# Reading a minibinder interface on a Strongyloides UPF0506 protein

The target, a UPF0506 domain-containing protein from Strongyloides (possibly one domain of it): MITLFLLASITIVNSKRYCGSQLKNFVAKTCGFAGEPTPCLKNNAENDLDELCCKNSCTINDVKRECCWTKSCLDRCYPGKKYNSGQVW

The starting design, an 82-residue minibinder: SPELAAAFRQLRRELAQLAEQIIALAGPDAERVRAEFARSSTEQQLKLLAKVLEEAEKRGVNIEELEDRLGDLGHDYVQLAQ

The predicted pose of the binder on its target:
């Protein structure tokens, strides 16, 4: 009885789908930082996350892998801000 | 809380694993940097490794993967420390 409840709980957490605005909000919460509510992601991340999270299900760690903290990404996402990884957190 | 303490321990393990790769980029300075890392707080460790990466980049080393992984851990640290 206890084992069945634990398995059901784990399955529910791991099976969450995120589409549209729900996915956008999940990504913003996961990859956002103070001063920049629009997250900076790796190339092709929006397509990859739509496939993984909306057409399937994903976890917070799946989204974290798509956050990008390199100077190159931050310059692309936030032109003119001149962030570097040590200054955004 | 036991959950928060476990999260900090996991972060510190991941940071130590990443540090081995970053410190190697310091070349002849690696042992000095490793000693400083070992006596530093988590926040000081993150800043030390970021400095090592910045110096390696000035020498033409491609640091993109390591920089991104360090940024992930730094962001995780700030989230946990709030």
């Amino acid at each position: 009885m206890i084992t069945l409840f634990l398995l059901a709980s784990i399955t529910i957490v791991n099976s969450k789908r995120y589409c549209g605005s729900q996915l956008k909000n999940f990504v913003a919460k996961t990859c956002g930082f103070a001063g920049e509510p629009t997250p900076c992601l790796k190339n092709n991340a929006e397509n990859d996350l739509d496939e993984l999270c909306c057409k399937n299900s994903c976890t917070i760690n799946d989204v974290k892998r798509e956050c990008c903290w390199t100077k190159s990404c931050l310059d692309r996402c936030y032109p003119g801000k001149k962030y570097n990884s040590g200054q955004v957190w | 809380s036991p959950e928060l303490a476990a999260a900090f321990r996991q972060l510190r393990r991941e940071l130590a694993q990443l540090a081995e790769q970053i410190i190697a980029l310091a070349g002849p300075d690696a042992e000095r940097v490793r000693a400083e890392f070992a006596r530093s707080s988590t926040e000081q460790q993150l800043k030390l490794l970021a400095k090592v990466l910045e110096e390696a980049e000035k020498r033409g080393v491609n640091i993109e993967e390591l920089e991104d992984r360090l940024g992930d851990l730094g962001h995780d640290y700030v989230q946990l420390a709030q």

The binder meets the target with helices 3 and 4. Its E57, D68 and D76 form salt bridges with target K71, K42 and K64, while its L46 and V78 rest on target W89 and its H75 on target W69. Every structure and outcome here comes from prediction, and no binding has been measured.

Mutations are always in the binder. Each mutant is compared with the working design, the best so far.

## 1. E65S and D68Q

Problem: What happens when helix 4 gives up two negative charges through E65S and D68Q?

Solution: Predicted affinity rises, and this becomes the working design. Position 65 makes no steady contact either way. Q68 gives up the aspartate's salt bridge to target K42, but keeps the hydrogen bond to target W69's backbone and adds one to C67's. The longer amide may suit this loop backbone, though neither mutation is tested alone.

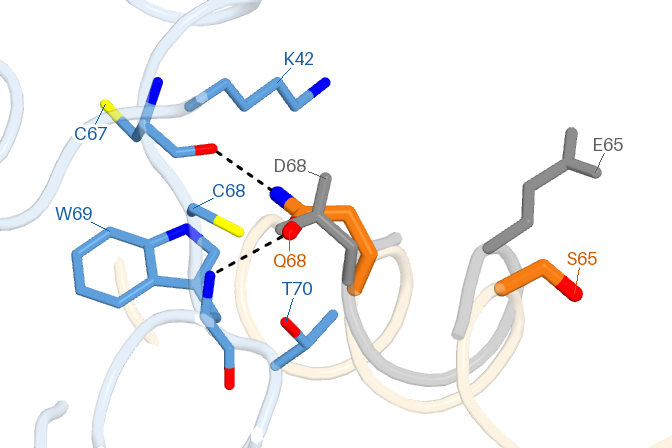
D68Q and E65S near target K42, C67 and W69, with old side chains gray, new ones orange and target residues blue. Here and below, any dashes link polar atoms that lie close in one sampled model; the discussion ignores those that don't recur across predictions.

## 2. E54Q, G71F and D72R

Problem: How does the binder fare with E54Q in helix 3 and G71F and D72R in helix 4?

Solution: It is predicted to bind far worse, and the model cannot place it reliably. In the working design, G71 grazes target W69 and W89, and D72 hydrogen-bonds to W69. A phenyl ring may not fit where glycine sits.

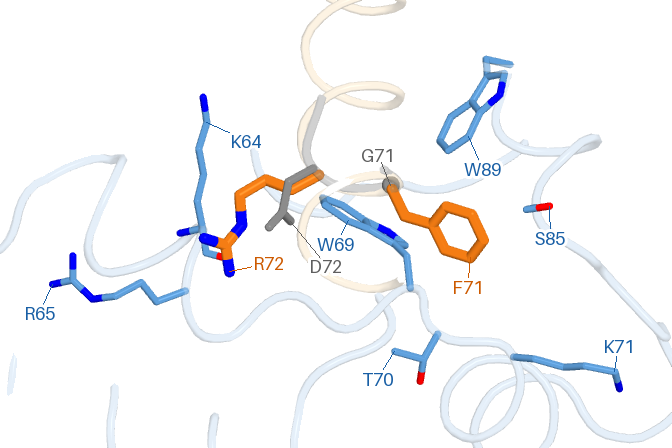
G71F and D72R with target W69, S85 and W89.

## 3. E64A, E67S and G74E

Problem: What follows from E64A, E67S and G74E, all in helix 4?

Solution: Predicted affinity falls sharply, with no dependable pose. The mutant removes E64, which hydrogen-bonds to target S72, and E67, which lies against target T70, K71 and S85 and bonds to K71's backbone. Shorter side chains probably cannot reach as far, and G74E may crowd target W89.

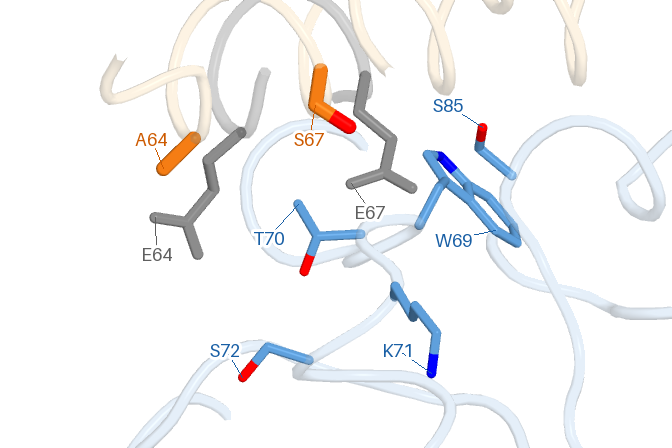
E67S and E64A with target T70, K71 and S72.

## 4. Q68L, D72K and D76N

Problem: Do Q68L, D72K and D76N, which make helix 4 more positive, help or hurt?

Solution: The mutant is far less likely to bind, by the model, and its placement is uncertain. Leucine cannot make Q68's side-chain hydrogen bonds, and asparagine cannot replace D76's salt bridge to target K64. Lysine also reverses the charge of D72, the partner of target W69. Any of these could matter.

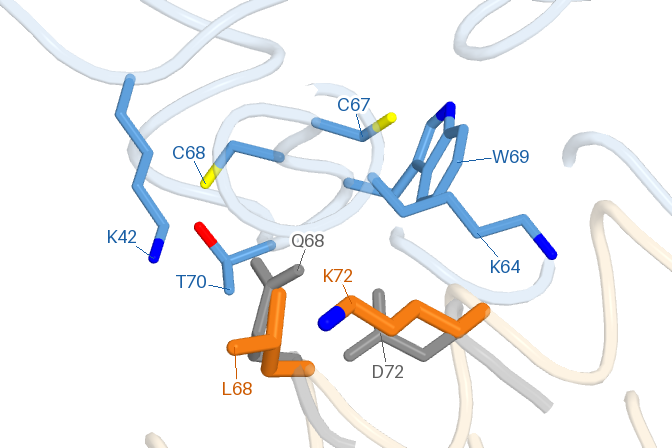
Q68L and D72K with target K64, C67 and W69.

## 5. L46E, E67A and Q68H

Problem: What comes of pairing L46E in helix 3 with E67A and Q68H in helix 4?

Solution: This mutant underperforms badly in silico, leaving no trustworthy pose. A charge replaces the leucine lying on target W89, alanine removes E67's reach toward target K71, and histidine may not reproduce Q68's hydrogen-bond geometry.

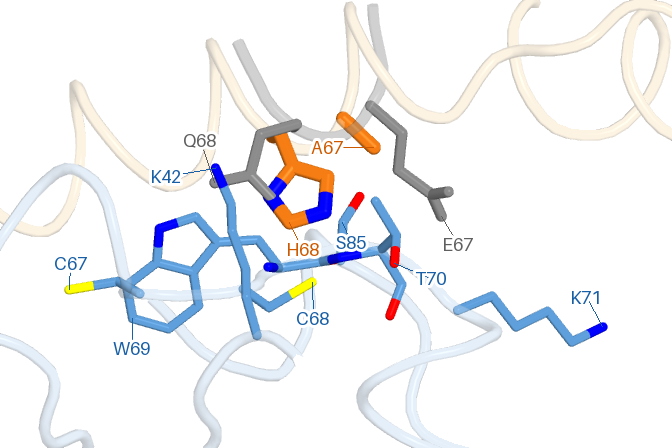
Q68H and E67A laid onto the earlier design's pose, with target C67, W69 and K71.

## 6. E54Q, L70Q and D72S

Problem: What do the neutral, polar residues of E54Q, L70Q and D72S do?

Solution: The mutant is predicted to bind better and becomes the working design. Q54 settles against target N84, which the glutamate only brushed. Position 70 trades packing on target W89 for a hydrogen bond to S85, while S72 loses the aspartate's bond to target W69.

Elsewhere, binder K47 now lies on target W89 and bonds to G86's backbone, and binder E57 regains its salt bridge to target K71. The gain may reflect this broader resettling.

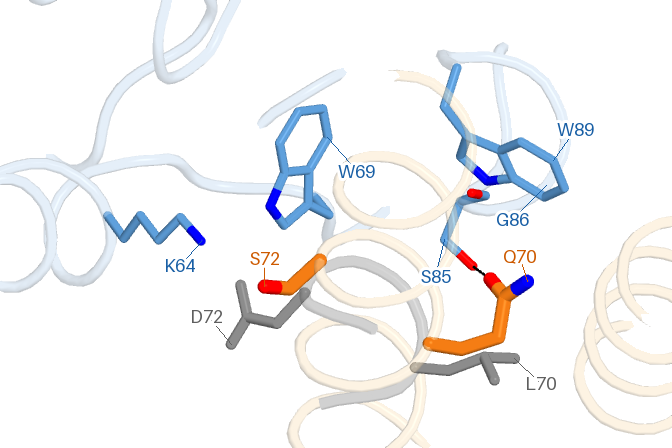
L70Q and D72S with target W69, S85 and W89.

## 7. K47Q, Q68S and Q70L

Problem: How does the new working design respond to K47Q, Q68S and Q70L?

Solution: Predicted affinity drops steeply. Q47 only skims target G86 and W89, and S68 loses the backbone bonds to target C67 and W69, probably because serine is too short. L70 returns to target W89 at the expense of the bond to S85. Binder E57's salt bridge also goes.

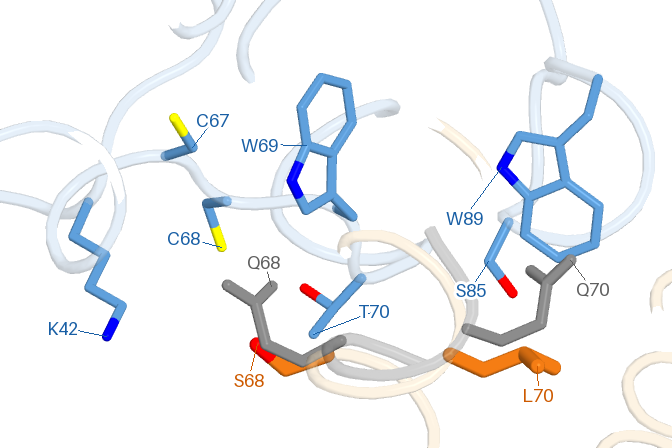
Q68S and Q70L with target C67, W69, S85 and W89.

## 8. Q68I, G74V and H75V

Problem: Does helix 4 suit the branched hydrophobic residues of Q68I, G74V and H75V?

Solution: The mutant is predicted to bind much worse, without a settled pose. H75 normally bonds to target G32's backbone and touches both W69 and W89. Valine offers neither its ring nor its polar atoms, and isoleucine lacks Q68's amide. Branching at the beta carbon also tends to disfavor helices.

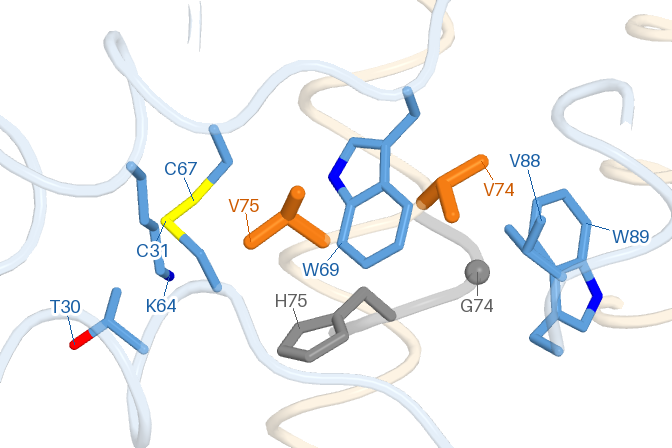
H75V and G74V with target W69, V88 and W89.

## 9. Q54K and G74R

Problem: What is the effect of adding positive charges with Q54K and G74R?

Solution: By the model, binding becomes far less likely. R74 bonds to the backbone of target S85 and V88 and lies on W89, but K54 leaves target N84. Binder K47's bond to target G86 and binder E57's salt bridge both disappear. New contacts at one position apparently cannot offset the losses around it.

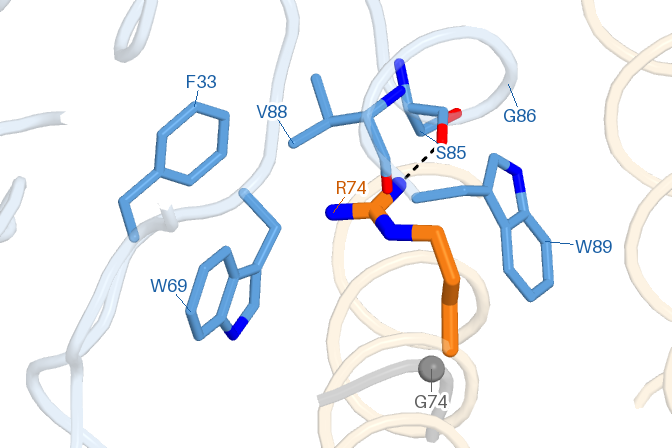
G74R with target S85, V88 and W89.

## 10. L53K, G71S and G74D

Problem: Where do L53K in helix 3 and G71S and G74D in helix 4 lead?

Solution: Predicted affinity falls a long way, and no reliable pose emerges. The original residues touch the target only lightly: L53 at S85, G71 at W69, S85 and W89, and G74 at W89. Light contact need not mean spare room, since glycines may let the helix approach closely.

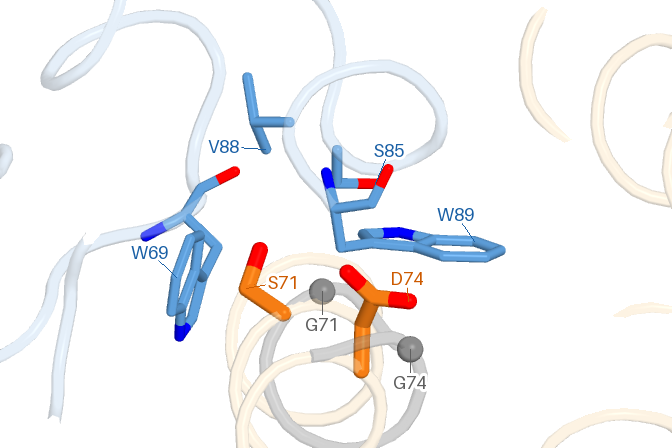
G71S and G74D laid onto the earlier design's pose, with target W69, S85 and W89.

## 11. E64D, E67K and H75R

Problem: How do E64D, E67K and H75R change the picture along helix 4?

Solution: The mutant strongly underperforms in silico. D64 rests on target T70, while K67 abandons target K71 for the backbone of S85 and Q87. R75 bonds to target K29's backbone instead of G32's and leaves W89. Binder E57's salt bridge is lost too. Reversing a charge beside target K71 plausibly contributes.

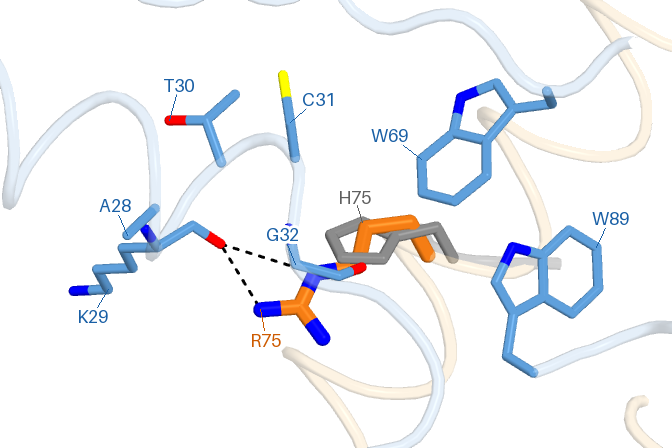
H75R with target K29, G32, W69 and W89.

## 12. K47R, E64G and Q70R

Problem: What results from K47R and Q70R together with E64G?

Solution: The design is predicted to bind far worse. R70 bonds to the backbone of target S85 and Q87, but R47 merely grazes target V88, giving up the lysine's hold on G86 and W89. Position 64 stays marginal. Binder L46, Q54 and E57 also lose their partners, suggesting that helix 3 has shifted.

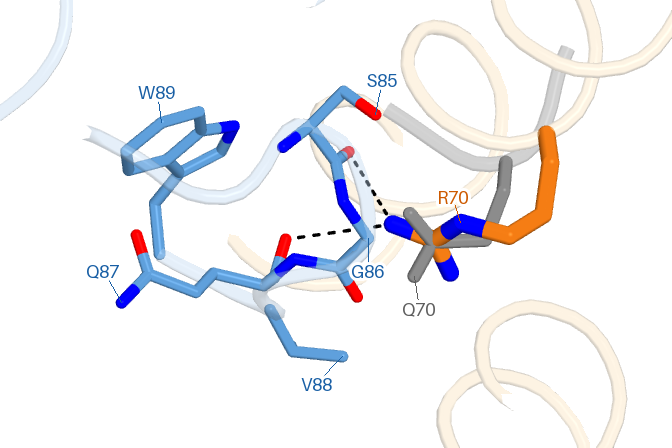
Q70R with target S85, G86 and Q87.

## 13. G71A and D76L

Problem: What happens when G71A and D76L make helix 4 more hydrophobic?

Solution: Predicted affinity declines sharply. A71 fits against target W69 and S85, and binder S72 gains a bond to W69. However, L76 makes no steady contact in place of the salt bridge to target K64, and binder E57's bridge breaks as well. The lost charge pairs could explain the result, so alanine cannot be blamed alone.

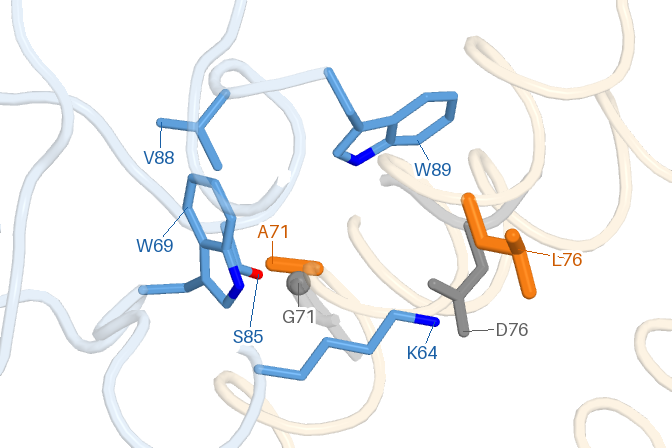
G71A and D76L with target K64, W69 and S85.

## 14. K47Y, Q70Y and G74Y

Problem: How do the aromatic rings of K47Y, Q70Y and G74Y fare on this surface?

Solution: The mutant is much less likely to bind, by the model. Y70 bonds to target G86's backbone and Y74 leans on target V88, but Y47 finds no lasting partner. Binder L46, Q54 and E57 lose their contacts, as though the rings push helix 3 away.

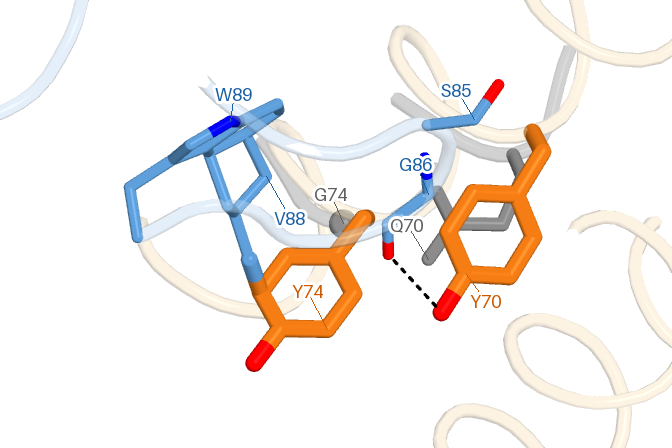
Q70Y and G74Y with target G86, V88 and W89.

## 15. Q54K and G74A

Problem: What does Q54K do when its companion is G74A?

Solution: Predicted affinity again falls heavily. A74 nestles against target G86 and W89, while K54 hardly reaches N84. Binder K47's backbone bond and binder E57's salt bridge vanish, as in mutant 9. Both mutants carry Q54K and replace G74, so the two effects cannot be separated.

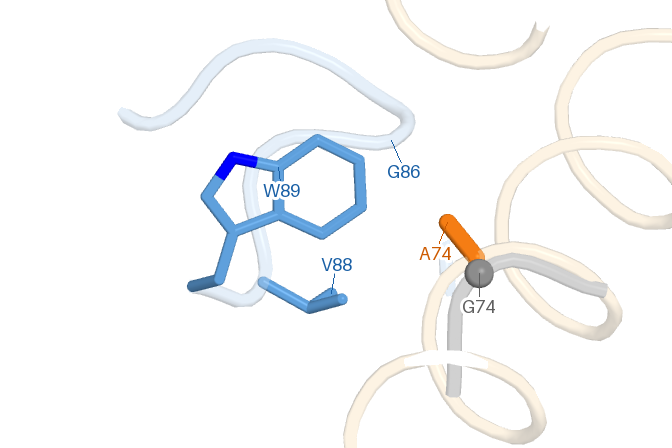
G74A with target G86, V88 and W89.

## 16. Q68D, Q70L and S72D

Problem: What happens when Q68D, Q70L and S72D restore the starting residues?

Solution: This mutant underperforms by a wide margin in silico. The old contacts return: D68 with target K42, L70 with W89 and D72 with W69. The bonds to target C67 and S85 go, as do binder K47's packing on target W89 and binder E57's salt bridge. This supports Q68, Q70 and S72 as a group.

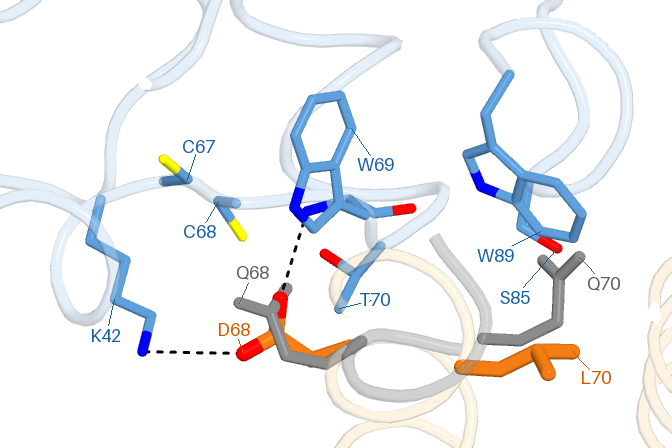
Q68D and Q70L with target K42, C67, S85 and W89.

## What this target wants

The best design is mutant 6, carrying E54Q, E65S, D68Q, L70Q and D72S. It is predicted to bind far better than the start, with a confidently modelled interface.

Its sequence: SPELAAAFRQLRRELAQLAEQIIALAGPDAERVRAEFARSSTEQQLKLLAKVLQEAEKRGVNIESLEQRQGSLGHDYVQLAQ

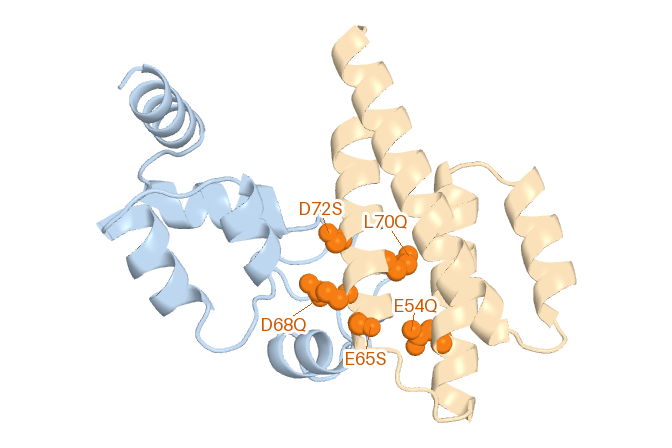
The final complex, with the target pale blue, the binder pale orange and side chains that differ from the start as orange spheres.

The predictions favor neutral amides facing the target's loops: binder Q68 at the backbone of C67 and W69, Q70 at S85, and Q54 against N84. They favor acids near the target's lysines, with binder E57 and E67 at K71 and D76 at K64. Target W89 is covered by hydrophobic binder L46 and V78, the long chain of K47 and the ring of H75, which also reaches target W69 and G32.

The predictions also favor keeping serine at binder position 72 and glycine at 71 and 74, though no mutation is tested alone. They argue against bulk at those glycines, positive charge at 54, 67 or 72, and new contacts that cost helix 3 its hold on the target.